User: The target is a carrier domain-containing protein.

Target sequence: MAQYTIAILAAGHLPGIIKLVRPFSSESVATIARKIGTAQPVISLDTQDFSLEIGEEDGITMQHNLLLTLIGALEHAGATVEIKLHLDDCTEVVSMEALHNLLESELIYLAQAHD

Starting minibinder: SEEAERLFRELVAAARIAKVSEELIEILVELYESASTDRGYATVLRHGLTVFAEALERLRKSPEHRGVYERASVVVEELRAEVERLEERARQ

Folding the sequences together gives this model.
Amino acid sequence: MAQYTIAILAAGHLPGIIKLVRPFSSESVATIARKIGTAQPVISLDTQDFSLEIGEEDGITMQHNLLLTLIGALEHAGATVEIKLHLDDCTEVVSMEALHNLLESELIYLAQAHD
Amino acid sequence: SEEAERLFRELVAAARIAKVSEELIEILVELYESASTDRGYATVLRHGLTVFAEALERLRKSPEHRGVYERASVVVEELRAEVERLEERARQ
Repeated sequence: MAQYTIAILAAGHLPGIIKLVRPFSSESVATIARKIGTAQPVISLDTQDFSLEIGEEDGITMQHNLLLTLIGALEHAGATVEIKLHLDDCTEVVSMEALHNLLESELIYLAQAHD
Repeated sequence: SEEAERLFRELVAAARIAKVSEELIEILVELYESASTDRGYATVLRHGLTVFAEALERLRKSPEHRGVYERASVVVEELRAEVERLEERARQ
């Protein structure tokens, strides 16, 4: 399991981008804006916590779909996003297609572990 | 500046009359209140002009808001000029 982060590299409509980020963040508008301006992650998803509970496969699928939907909404609103995979000491920028495949692989792995 | 703040607040009021999303307006106001440098103010106000352009379009289509529209149109151009001055200062 891995941590995924989203940074906003460009925000053509800053108030609209912040509006989309706020439901997934506990931080203030000012903090989100600063992180956008410095290309720091504004959203973080750690999938490790979900893999530890057997009955949460539907919840993990829902979170994956929310993440993919959010990235799509950000891009539609004029944001350029950067998605990073964080695994121990390694950090890797991933494309939207790679993210989709990684999330799908997590579900397959979880189904096999529970078999 | 006091002049830029007055213009901004007047357009915020116009945007509320135009029924622009209250959440967008609140985010914009919080961004403005958090700014402290010429570059920060210019950035916030430049994004604000986008929100206010939507407000103006809605007001233009509402005959009952003709006076608000005419006033807000003047104020938007004054704010745009102030943003340009802030951007120029931030480049120095």

Reply: All structures and binding outcomes here are predictions, with no experimental measurements behind them.

User: Binder Thr50 grazes target His13. If the design acquires T50I, which way does binding move?

Reply: Probably nowhere; predicted binding stays flat. Ile50 rests more fully against target His13, apparently to little benefit, so the starting design stays.

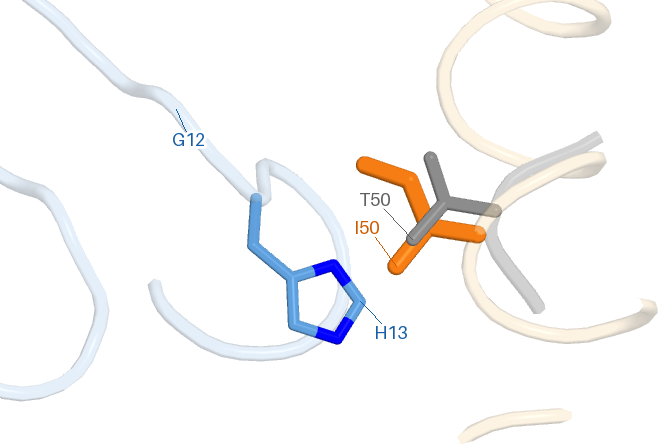
T50I beside target Gly12 and His13, with the old side chain gray, the new one orange and target residues blue. Dashes in these pictures mark polar contacts in a single prediction; only those that persist from model to model count as bonds in the text.

User: Binder Leu31 packs against target Leu14, Ile18 and Val29, while Ser34 brushes target Ala30, and Val51 target His13 and Pro15. Do L31I, S34K and V51A gain affinity?

Reply: No, predicted affinity falls sharply, and no reliable pose emerges. Branched close to the backbone, isoleucine may fit that hydrophobic patch poorly, though the other substitutions could contribute.

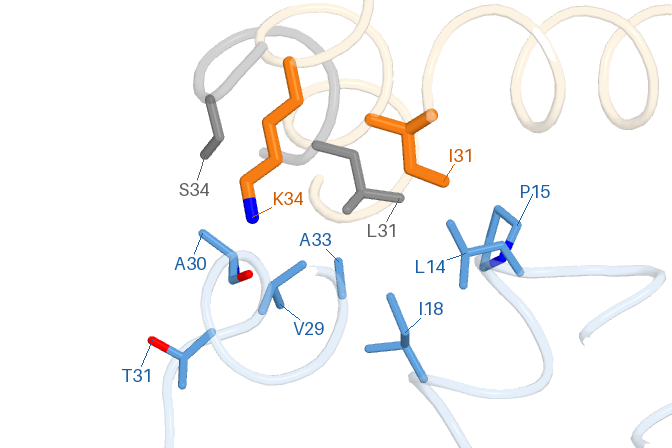
L31I and S34K overlaid on the earlier pose, with target Leu14, Ile18, Val29 and Ala30.

User: Binder Leu24 contacts target Pro15 and Lys19, and Glu30 meets target Val29. Is my colleague right that L24D, E30F and V51W weaken binding?

Reply: Yes, modelled binding is far weaker. The binder's placement becomes uncertain; two bulky aromatics might crowd the interface.

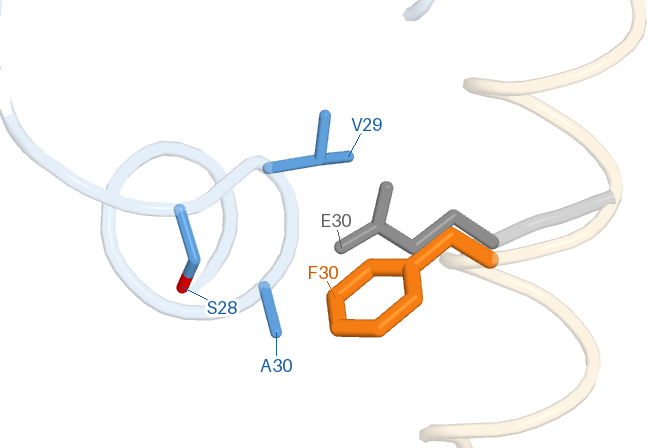
E30F on the earlier pose, with target Ser28, Val29 and Ala30.

User: Binder Glu23 salt-bridges target Arg22, Ile27 nestles among target Pro15, Ile18, Lys19, Arg22 and Val29, and His47 hydrogen-bonds to target Leu14's backbone. Is combining E23D, I27S and H47V an improvement or a liability?

Reply: A severe predicted liability, leaving no dependable complex. Serine probably underfills the central hydrophobic site, aspartate has less reach, and valine's side chain cannot hydrogen-bond. Their effects cannot be separated here.

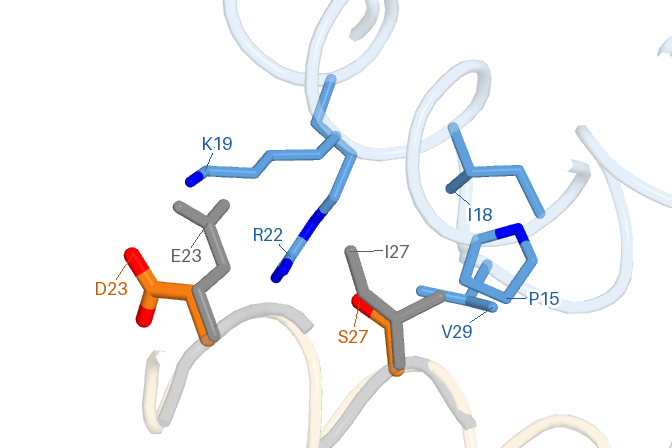
I27S and E23D on the earlier pose, with target Pro15, Ile18, Lys19, Arg22 and Val29.

User: Consider E23Y, L31A and V51H, where binder Glu23 also leans on target Lys19. Do they raise, lower or preserve binding?

Reply: They lower predicted binding greatly, and the new contacts are unresolved. Losing a salt bridge while shrinking a hydrophobic side chain is a plausible cause.

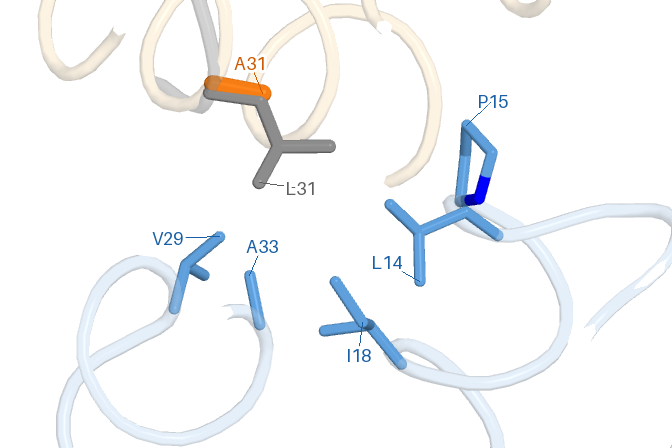
L31A on the earlier pose, with target Leu14, Ile18 and Val29.

User: Binder Leu28, on the second helix with Glu23 and Leu31, just reaches target Pro15. Do E23D, L28R and L31F give the target a stronger partner?

Reply: No, a much weaker one is predicted, without a trustworthy pose. Charged arginine and bulky phenylalanine may suit this nonpolar surface poorly. The start remains the best design so far.

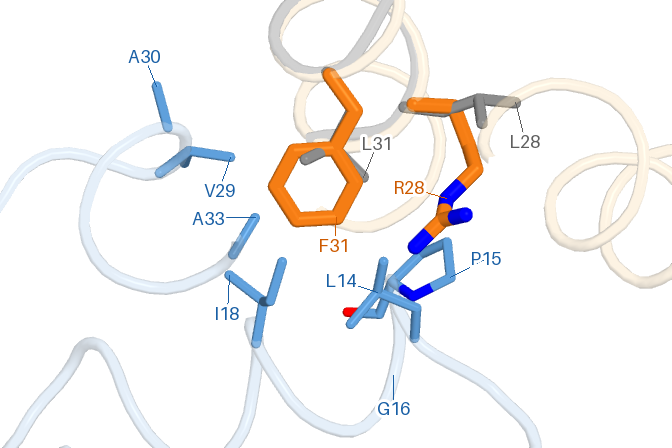
L31F and L28R on the earlier pose, with target Leu14, Pro15, Ile18 and Val29.

User: Binder loop residues Lys19 and Ala35 make no lasting target contact, while Leu24 touches target Pro15 and Lys19. With K19G, L24E and A35Q, where would binding move?

Reply: Far upward, by prediction, and all three carry forward. Glu24 lies against target Pro15 and Gly16, while Gly19 and Gln35 stay off the interface. Binder Leu28 settles onto target Pro15 as His47 leaves it. Glutamate may suit the nearby positive charge of target Lys19, but this step isolates no substitution.

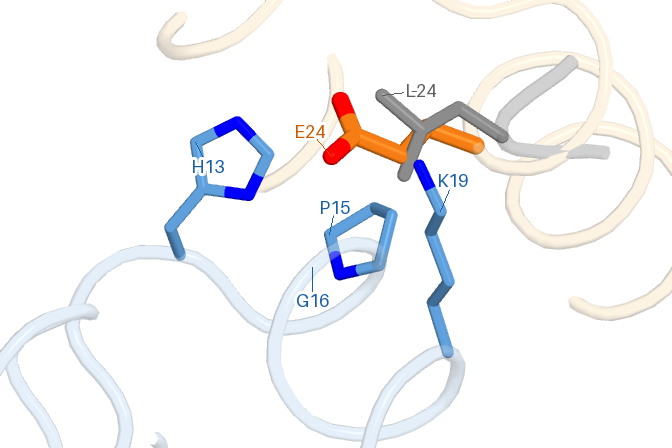
L24E with target His13, Pro15, Gly16 and Lys19.

User: Binder loop residue Ser21 now hydrogen-bonds to target Lys19; Glu23 and Glu30 keep their contacts. Do S21P, E23H and E30D gain affinity?

Reply: No, computed affinity drops far below the best design so far, with no clear binding arrangement. Removing polar partners for both target Lys19 and Arg22 could explain it.

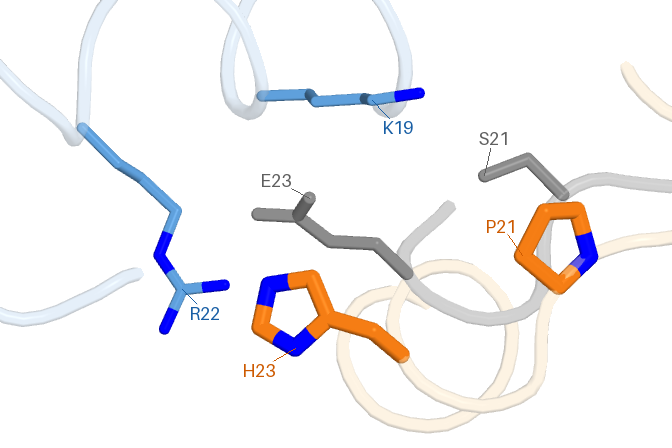
E23H and S21P on the earlier pose, with target Lys19 and Arg22.

User: Binder Thr50, on the third helix, skims target Gly12 and His13. My colleague expects T50E to bind more poorly. Do you agree?

Reply: Yes, it is predicted to be weaker. Glu50 skims the same residues, and binder Glu24 gains a hydrogen bond to target His13, so the contacts don't explain the loss.

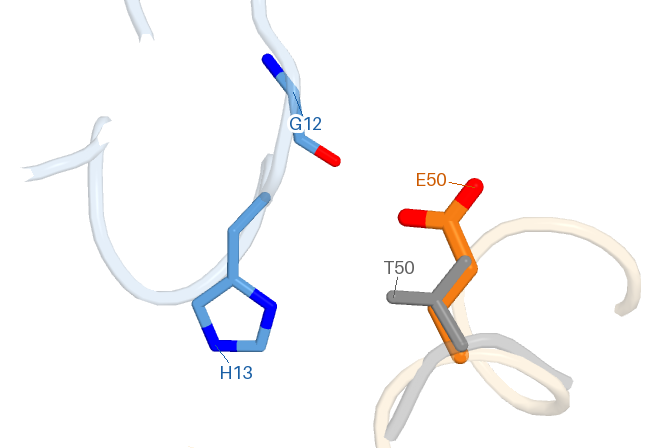
T50E with target Gly12 and His13.

User: Binder Glu23 pairs with target Arg22, Glu24 meets target Pro15 and Gly16, and Ser34 grazes target Ala30. Do E23Q, E24N and S34A help or hurt?

Reply: They hurt predicted binding badly, leaving the pose undetermined. Neutralizing two acids near target Lys19 and Arg22 probably weakens electrostatic attraction.

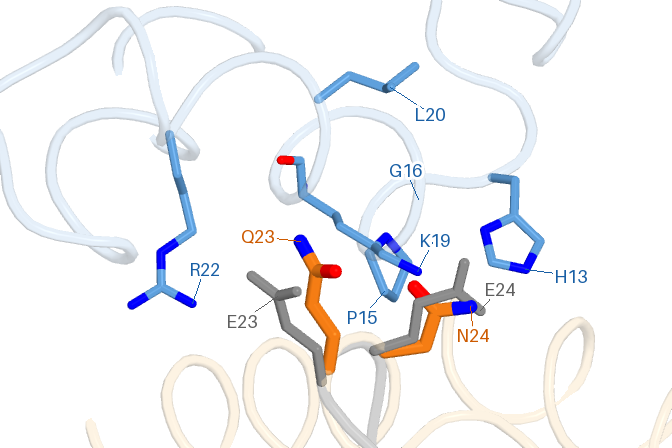
E24N and E23Q on the earlier pose, with target Pro15, Gly16, Lys19 and Arg22.

User: Consider E24Q, E30M and H47W, which replace two interface glutamates and the histidine resting on target Leu14. Is binding raised, lowered or preserved?

Reply: Lowered steeply in the prediction, with no credible placement. Tryptophan may be too large beside the target's Leu14, and two negative charges also disappear.

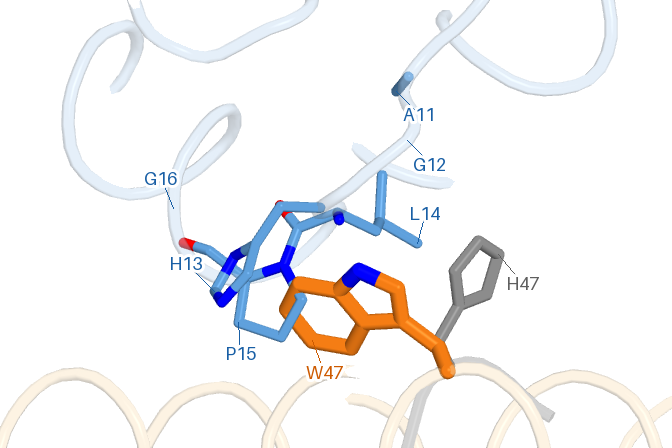
H47W on the earlier pose, with target Ala11 through Gly16.

User: Binder Ala13, on the first helix, has no stable target contact; Ser34 and His47 adjoin target Ala30 and Leu14, respectively. Do A13E, S34D and H47E make a stronger partner?

Reply: No, a far weaker one is expected. Yet Glu47 touches target Leu14 and hydrogen-bonds to its backbone, Asp34 still grazes target Ala30, and Glu13 stays uninvolved. These contacts don't account for the drop, though partly burying a new charge could be costly.

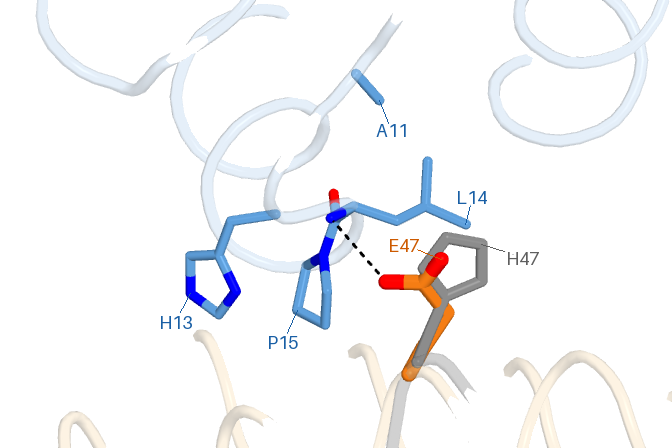
H47E with target Ala11, His13, Leu14 and Pro15.

User: Binder Leu28 sits against target Pro15. If the best design so far acquires L28I, which way does binding go?

Reply: Downward, the prediction says. Ile28 keeps that contact, so the cause is unclear; leucine's shape or greater preference for helices may matter.

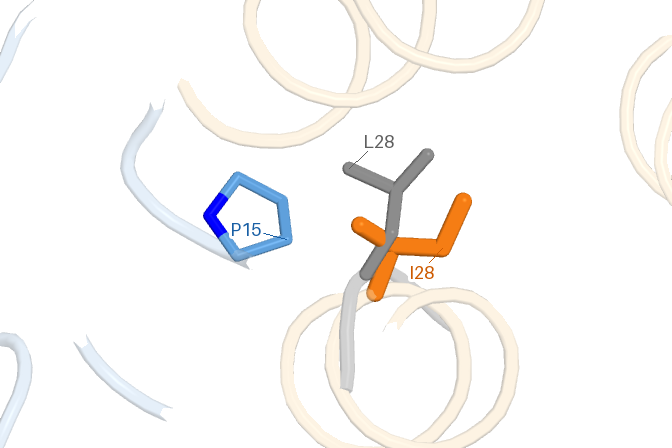
L28I with target Pro15.

User: Binder Glu30 rests on target Val29. Is E30L a gain-of-affinity substitution?

Reply: No, it greatly reduces predicted affinity, and no convincing pose remains. Leucine looks like a natural neighbor for valine, so that contact offers little explanation. Glutamate's charge or compatibility with water may matter here.

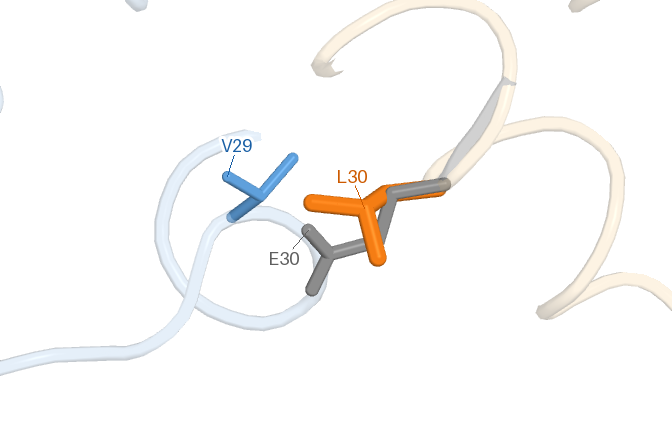
E30L on the earlier pose, with target Val29.

User: Binder Ile27 and Glu30 share target Val29, with Ser34 beside target Ala30. Is my colleague right to expect poorer binding from I27N, E30V and S34W?

Reply: Yes, far poorer as modelled, with the interface unresolved. Polar asparagine probably suits Ile27's hydrophobic site badly, although losing Glu30 or adding tryptophan might suffice.

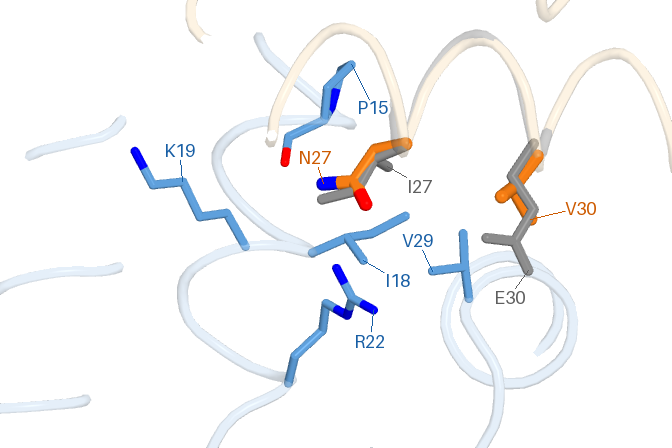
I27N and E30V on the earlier pose, with target Pro15, Ile18, Lys19, Arg22 and Val29.

User: Binder Gly19 has no persistent target contact. Does reverting it with G19K improve binding, or is it a liability?

Reply: Neither; it is predicted to be neutral, and Gly19 stays. The lysine also remains off the interface, while binder Glu24 gains a hydrogen bond to target His13. The earlier gain therefore probably comes from L24E, A35Q or both.

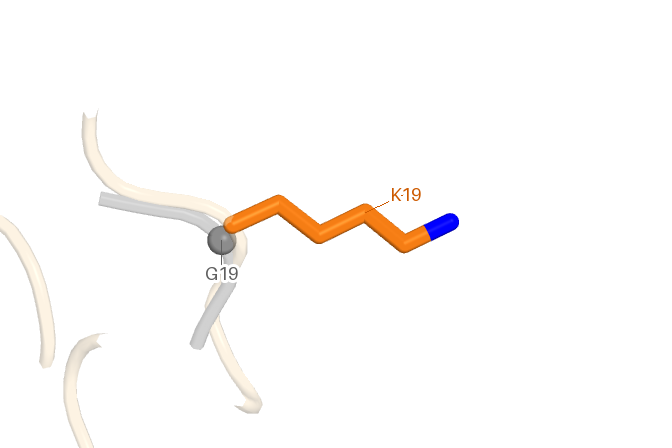
G19K, with no target residue close enough to draw.

User: Consider E30P, again replacing the glutamate against target Val29. Does it raise, lower or preserve binding?

Reply: It lowers computed binding drastically, and the binder cannot be placed reliably. Like leucine, proline removes the charge, and it probably distorts the second helix too.

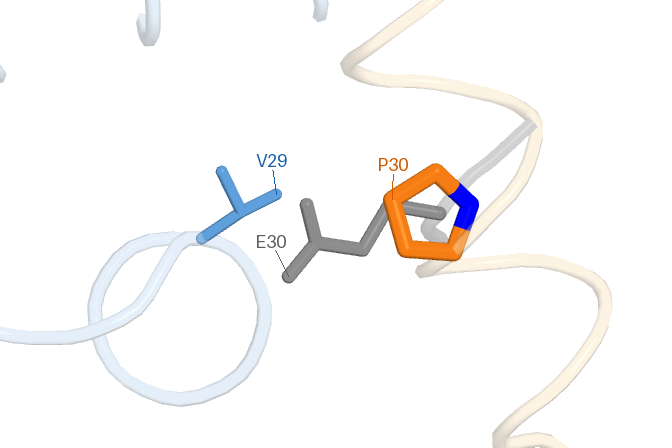
E30P on the earlier pose, with target Val29.

User: Binder Leu28 covers target Pro15, Leu31 meets target Ile18 and Val29, and Glu54 brushes target His13. Do L28E, L31A and E54Q make a stronger partner?

Reply: No, the predicted partner is much weaker, and its contacts are uncertain. Removing both leucines likely strips away much of the hydrophobic face.

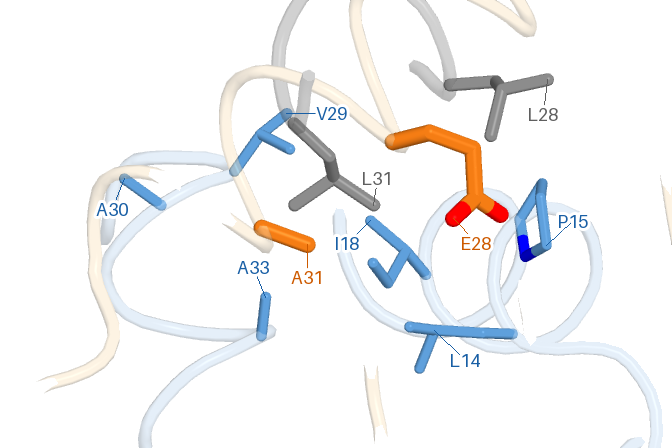
L31A and L28E with target Leu14, Pro15, Ile18 and Val29.

User: Binder Ser21 hydrogen-bonds to target Lys19. With S21D, which direction would binding move?

Reply: Upward, according to the prediction, and the substitution is kept. Asp21 forms a salt bridge with target Lys19, probably adding charge attraction to an existing polar contact.

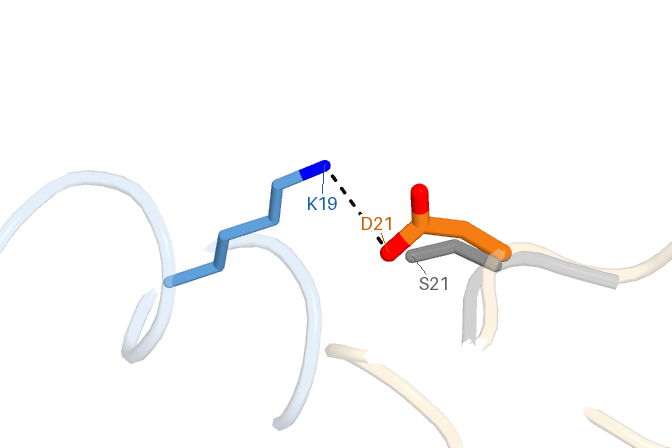
S21D with target Lys19.

User: Which design ranks best overall?

Reply: The one carrying K19G, S21D, L24E and A35Q. Its predicted binding is far better than the start's, and its interface is confidently modelled.

Its sequence: SEEAERLFRELVAAARIAGVDEEEIEILVELYESQSTDRGYATVLRHGLTVFAEALERLRKSPEHRGVYERASVVVEELRAEVERLEERARQ

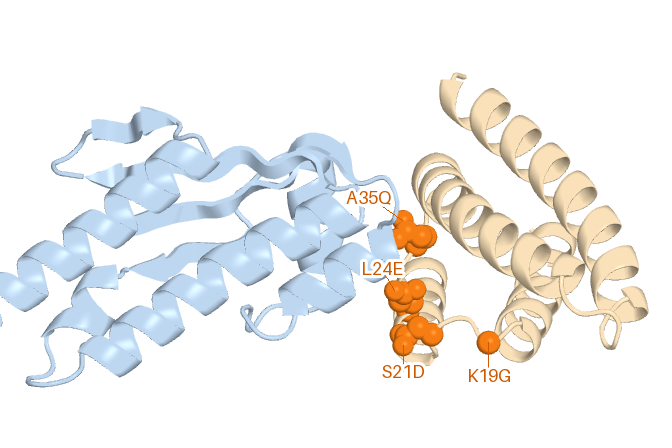
The whole final complex, with the target pale blue, the binder pale orange and side chains that differ from the start as orange spheres.

User: What does this target want from a binder?

Reply: The predictions favor a hydrophobic helical face bordered by well-placed acids. Binder Ile27, Leu28 and Leu31 cover target Pro15, Ile18 and Val29. Even isoleucine at 28 lowers predicted binding, while the evidence for 27 and 31 comes from contacts and combined substitutions. From the third helix, binder His47 and Val51 rest on target Leu14 and Pro15, respectively.

At the border, binder Asp21 pairs with target Lys19, and Glu23 with target Arg22. Binder Glu24 lies over target Pro15 and Gly16 and hydrogen-bonds to target His13, although that bond also appears in variants that gain nothing. Glutamate is strongly favored over leucine or proline at binder position 30.

The predictions argue against neutralizing those acids, shrinking the hydrophobic residues or making them polar, and crowding the interface with aromatics. They also discourage adding acids indiscriminately, as at binder position 50: negative charge is best supported near the target's Lys19 and Arg22.